# Mutating a minibinder at the surface of CheW

The target is CheW from Halobacteroidaceae, an adaptor protein of bacterial chemotaxis. The site is built mostly from β-strands, with nonpolar side chains and accessible backbone bordered by charged residues.

Target sequence: MNQLQSKGIVTDLELVIFRLNQKEYGVKVLETQEIIEMQEITRVPNVPKFIRGIINLRGQIIPTIDLKKRFNLKESKKPIEERIIIVEAEGNKVGIVVDEVIEILDLSNKQISPSVKINREINEKYLKKVFKFKDRSLILLNLTPILSPDKIKEVGLNNVQKD

Starting binder, 88 residues: MRRRVYRLLLRVVERLGHEEFKRIARRISRRFGIDEEFVFRQILRLQLEYLNLVSDPSLSPAERLDYVAEAIERVVRRLERRAREARR

Predicted structure:
């Protein structure tokens, strides 16, 4: 039995919506620390290609991920206004580079329609939910496997733990 | 509420980072009885709006200043509405 909310709008899912190529993706606001402009990313040798490098954010060294390469997606739409979203899941703080940040969206279960169709381009372990909102298809990401584990932490440890 | 919240939200555009955003959200939450997660979402919205305004080459400096002020005012109004709802 749900405790009814005290107001007319109930939010069950709060997302930062961003674009990769032609598709819209989301991460939870609870997993988001900040959204920053693109800045110079320092390359790190001998890492998987999906690791774009590291940034220095106010003295903190943060590894950055190229999500299109993480997902084995080819560039099919030019970025408009690239941003870095700083996310954290289970203690792993990482920057994700996206083609554009669209909005922060508060959703109720009434506003979304679950989709059972699987995105064949992206490994299912990286997806938490695919759903429709109005005329938009949105892909909610599962950050834990995306930000996990060995190789991303290894980059952070090799470059951060030396201080 | 309006002047104090406005001054706090100006700090968002100073790019002070996540820890300061959490402190701002907590302060507004405690002072006005608004849930902290809602306030943090508004801070992220303001951050995104600010980034888009400063990266838009078609805007003059005066237009940017006006639009930043309008963005902060929209957040203040959302917080005021939420505060009224929370008091009931």

The binder lays its third helix across target V29, I35 and I104, between R83 on one side and E14 and D106 on the other. All structures here are predicted, and every outcome is computed from their interfaces rather than measured. Each variant is made from the incumbent, the best design so far, and compared with it. Mutations always refer to the binder.

## 1. H18→Y + E37→Q

Binder H18, in the second helix, lies against target Q33 and hydrogen-bonds to its backbone, while binder E37, in the third, touches target L30.

The variant ranks better and becomes the incumbent. Y18 gives up that bond but rests on both Q33 and E34, and Q37 still meets L30. The broader ring may help, as may removing a negative charge near an acidic patch; their effects cannot be separated.

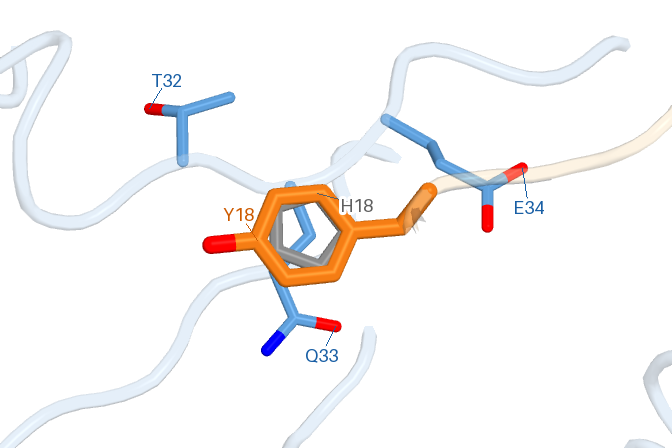
H18→Y beside target T32, Q33 and E34, with the old side chain gray, the new one orange and target residues blue. Only one of the repeated predictions is pictured each time, with dashes for its possible hydrogen bonds; the description keeps to bonds found in a majority of the models.

## 2. Q47→I + A86→S

Binder Q47, in the third helix, touches target I35 and hydrogen-bonds to its backbone. A86, in the fourth helix, has no consistent contact.

This pair is expected to reduce affinity sharply, and no reliable pose emerges. Isoleucine's side chain cannot form hydrogen bonds, making it the likelier cause, though it is not tested alone.

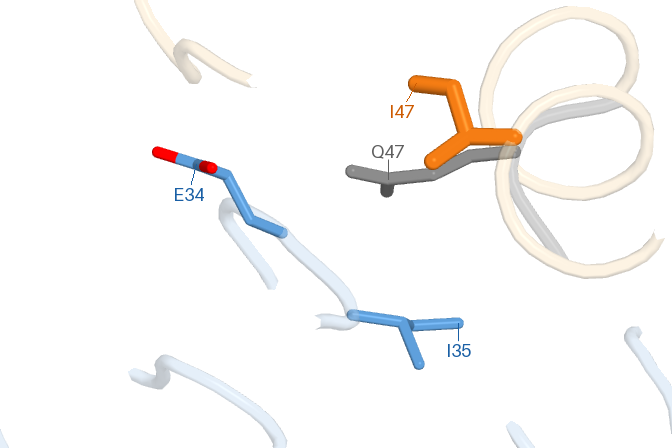
Q47→I overlaid on the incumbent's pose, near target E34 and I35.

## 3. G17→H + S55→Q

Binder G17, in a loop, grazes target E34 and R58. Third-helix S55 hydrogen-bonds to target R83.

The variant ranks far worse. H17 meets R58, and Q55 bonds to target E37 and R83, but binder L51 loses its backbone bond to R83 and L44 leaves target T32. Larger residues at these edges may displace the helix.

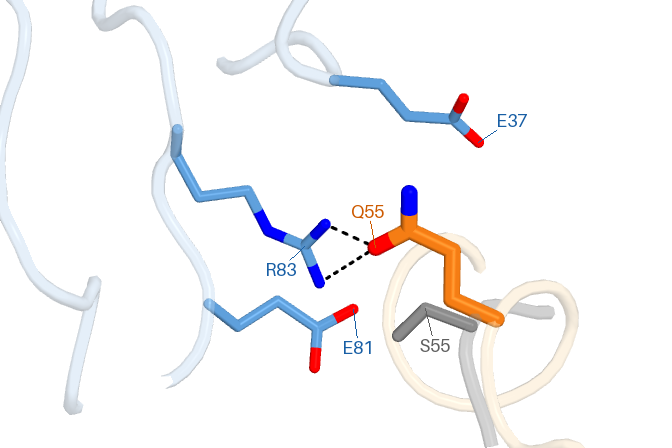
S55→Q with target E37, E81 and R83.

## 4. Y18→L + R45→L

Binder Y18 covers target Q33 and E34. R45, in the third helix, rests on target I104, bonds to its backbone and forms a salt bridge with D106.

A much weaker binder is expected. L18 only brushes target R58, and L45 keeps just the nonpolar contact with I104. Other second-helix residues acquire contacts, suggesting that this helix shifts without the aromatic ring, although either mutation could contribute.

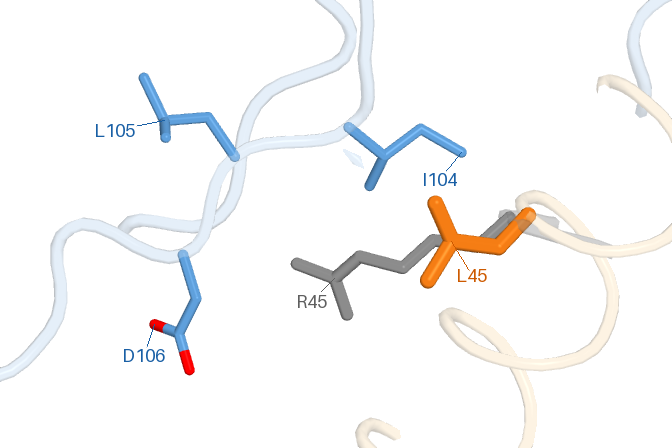
R45→L with target I104, L105 and D106.

## 5. L51→V

Binder L51, late in the third helix, contacts target I35, I36 and R83, and its backbone bonds to R83.

Valine is expected to enhance affinity, and this variant takes over as incumbent. V51 sits against target I36, E37 and R83. The backbones of binder R15 and L16 now bond to target R58, and F21 reaches E34, although S55 loses its bond to R83. The shorter side chain probably lets the neighboring loop settle closer.

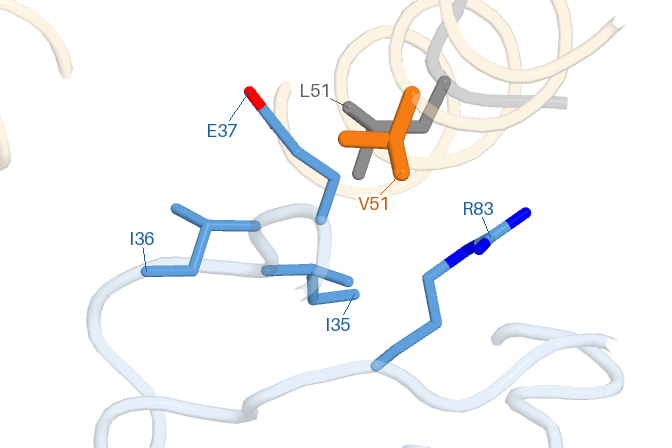
L51→V among target I35, I36, E37 and R83.

## 6. R41→K + L48→Q

In the third helix, binder R41 touches target E14 and V29 and pairs with D106. L48 lies on target I35, V101 and I104.

This variant ranks worse. K41 forms salt bridges with both E14 and D106, and Q48 bonds to the backbone of V101 and I102, but binder L44 loses I35 and I104. The added polar contacts apparently fail to repay the lost hydrophobic packing.

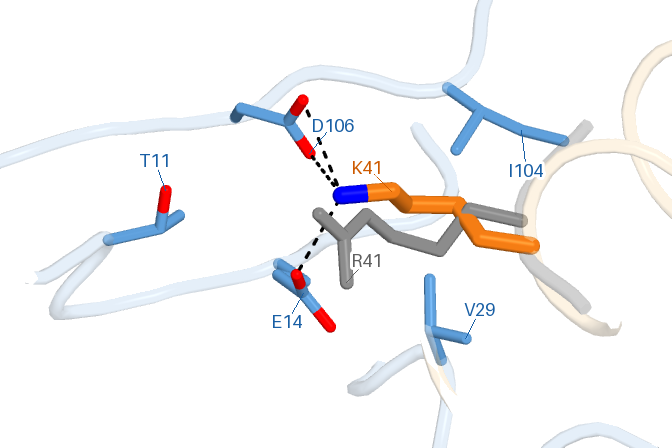
R41→K with target T11, E14, V29, I104 and D106.

## 7. F21→Y + R45→A

Binder F21, in the second helix, rests on target E34. R45 still engages target I104 and D106.

The ranking is essentially unchanged, so the incumbent stays. Y21 keeps the E34 contact, A45 scarcely reaches I104, and binder Q37 and R41 gain polar contacts with target E14. The arginine at 45 therefore seems dispensable here, perhaps because these gains compensate.

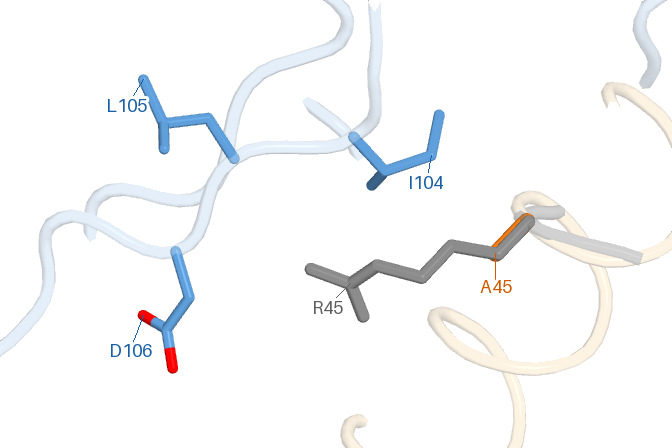
R45→A with target I104, L105 and D106.

## 8. G17→T

Binder G17 makes only glancing contact with target E34 and R58.

Affinity is expected to fall steeply. T17 presses on R58, while binder R15 loses both its salt bridge with target E37 and its backbone bond to R58. Glycine may allow a turn or a close approach that residues with side chains cannot, which also fits variant 3.

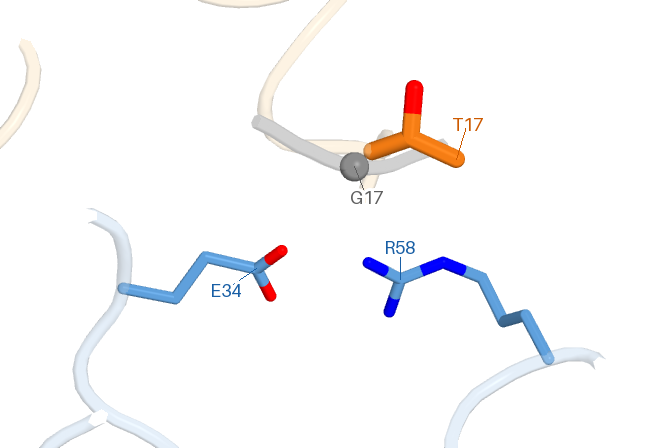
G17→T beside target E34 and R58.

## 9. F38→Q + R41→M

Binder F38, in the third helix, has no persistent target contact. R41 touches target E14 and V29 and forms a salt bridge with D106.

The result is expected to be a stronger binder and becomes the incumbent. Q38 hydrogen-bonds to E14 and D106, and M41 lies across E14, V29, I104 and D106. Neither 41 nor 45 retains a salt bridge to D106. The pair plausibly divides the work, with glutamine serving the carboxylates and methionine covering the nonpolar surface.

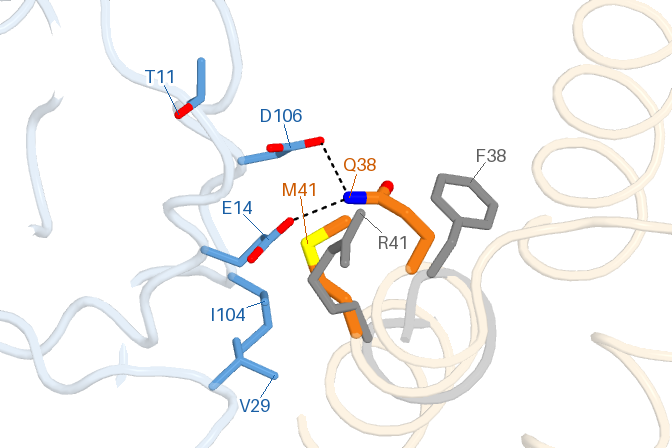
F38→Q + R41→M with target T11, E14, V29, I104 and D106.

## 10. S55→Y

Binder S55 now only skims target E37 and R83.

Tyrosine ranks far worse. It lies against target E37, while binder L48 loses contact with target E103. As in variant 3, a bulkier residue here may push the helix out of place, though the contact changes are modest for so large a decline.

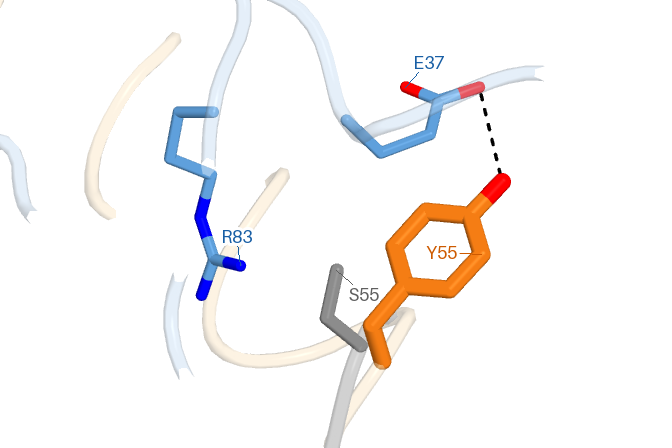
S55→Y beside target E37 and R83.

## 11. L44→Y

Binder L44, midway along the third helix, nestles among target V29, T32 and I104.

This mutation is expected to reduce affinity greatly. The binder adopts a different pose, in which Y44 touches target I35 instead. The ring and its hydroxyl are probably too large for the space leucine fills.

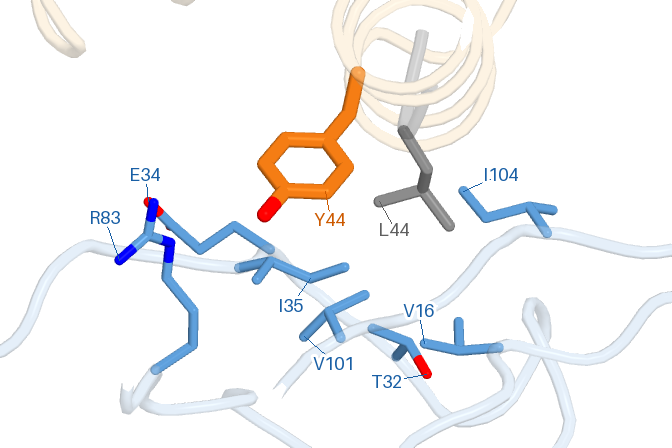
L44→Y with target V16, T32, E34, I35, R83, V101 and I104.

## 12. R45→I + L48→I

Binder R45 touches target I104 and bonds to its backbone, and L48 rests on target V101 and E103.

The variant ranks far worse, with no dependable pose. Since alanine is tolerated at 45 in variant 7, lost arginine contacts are an unlikely full explanation. Two β-branched residues may fit poorly or destabilize the helix.

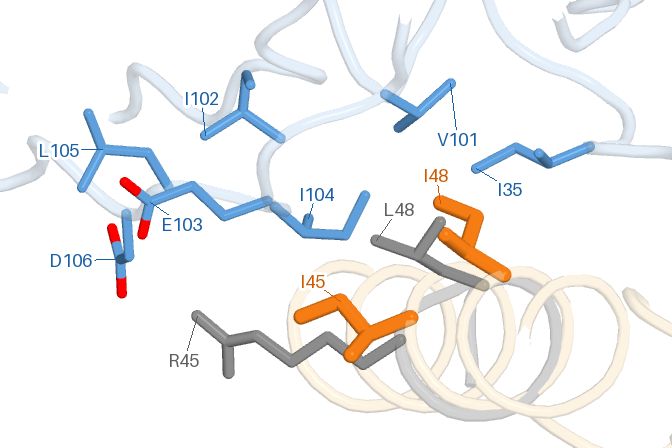
R45→I + L48→I overlaid on the incumbent's pose, near target I35 and V101 through D106.

## 13. Q47→A + V51→L

Binder Q47 lies against target E34 and bonds to the I35 backbone. V51 contacts target I36, E37 and R83.

A far weaker binder is expected, and its placement is uncertain. Earlier incumbents dock with leucine at 51, so suspicion falls mainly on alanine, which cannot supply the bond to I35.

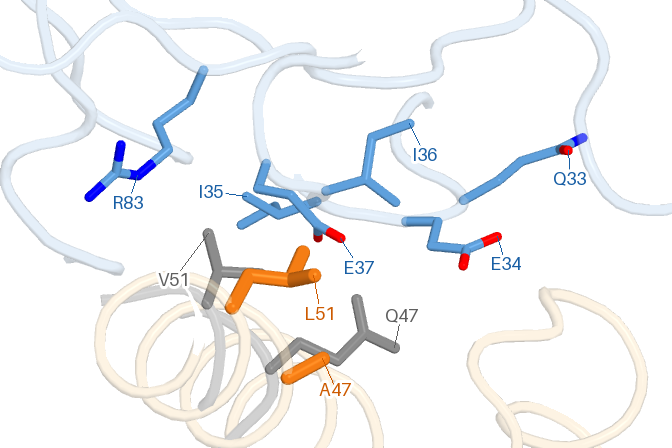
Q47→A + V51→L overlaid on the incumbent's pose, near target Q33 through E37 and R83.

## 14. Q47→W

The amide of binder Q47 links the third helix to the backbone of target I35, next to E34.

Tryptophan ranks far worse and yields no trustworthy pose. This single mutation shows that position 47 is sensitive in its own right. A rigid indole probably cannot reproduce glutamine's fit and hydrogen-bond geometry.

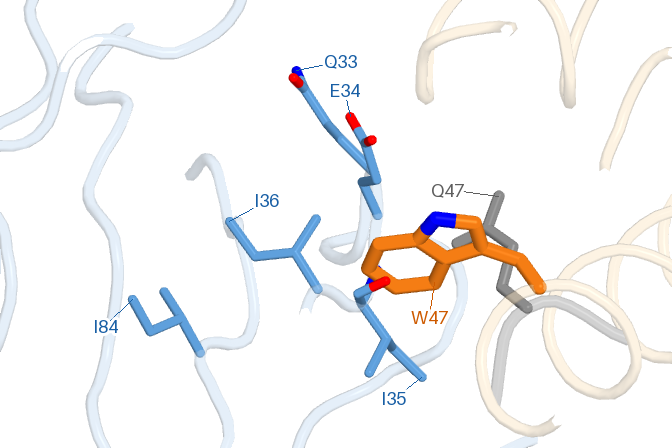
Q47→W overlaid on the incumbent's pose, near target Q33 through I36 and I84.

## 15. R15→G + Q47→G

Binder R15, in the loop, pairs with target E37 and bonds through its backbone to R58. Q47 engages target E34 and I35.

A large loss of affinity is expected, and the prediction settles on no clear pose. Both polar side chains are gone, and glycine may also loosen the helix. The cost of losing R15 alone remains unknown.

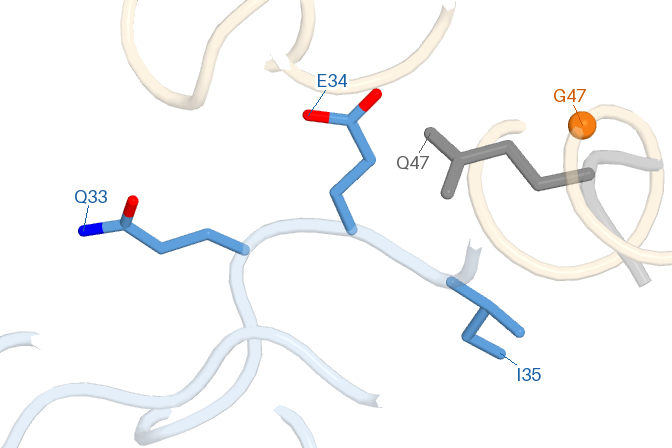
Q47→G overlaid on the incumbent's pose, near target Q33, E34 and I35.

## 16. G17→T + F40→Y

Binder G17 just reaches target R58, and F40, in the third helix, leans on target Q33.

The variant ranks far worse. T17 remains at the fringe of R58, and Y40 bonds to the backbone of target T32 and Q33, while binder Q38 loses its bond to target D106. G17→T is already costly alone, so Y40 cannot be judged separately.

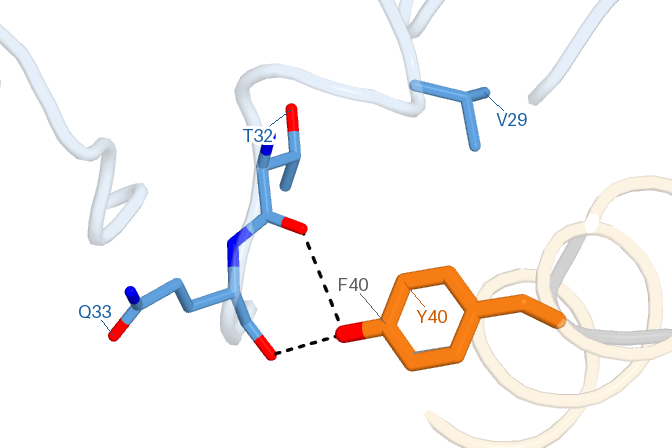
F40→Y with target V29, T32 and Q33.

## What the predictions favor

The best design is variant 9, carrying H18→Y + E37→Q + F38→Q + R41→M + L51→V. It ranks far better than the start, and its interface is predicted with confidence.

Final binder: MRRRVYRLLLRVVERLGYEEFKRIARRISRRFGIDEQQVFMQILRLQLEYVNLVSDPSLSPAERLDYVAEAIERVVRRLERRAREARR

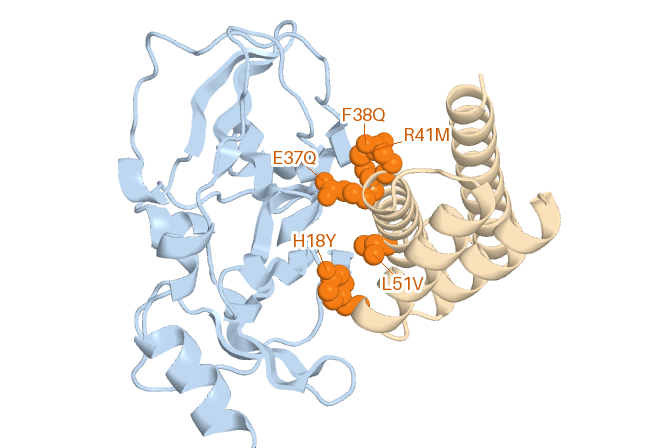
The final complex, with the target pale blue, the binder pale orange and side chains that differ from the start as orange spheres.

The predictions favor a helix with well-fitted nonpolar residues: binder M41 and L44 over target V29 and I104, L48 against V101, and a compact valine at 51 beside I36. Binder Q47 appears to be the key polar anchor, bonding to the backbone of target I35; every variant replacing it loses a reliable pose.

Near target E14 and D106, neutral glutamines at binder 37 and 38 are favored, though each arrives with a partner mutation. Elsewhere, the best design places aromatic Y18, F40 and F21 on target Q33 and E34, pairs R15 with target E37, and bonds N52 to target R83. Binder position 45 appears more forgiving, at least toward alanine.

The predictions argue against replacing binder G17, enlarging S55 or L44, and, less certainly, exchanging L48 for a polar or β-branched residue. Extra hydrogen bonds and salt bridges do not appear to help when they come at the cost of the existing fit.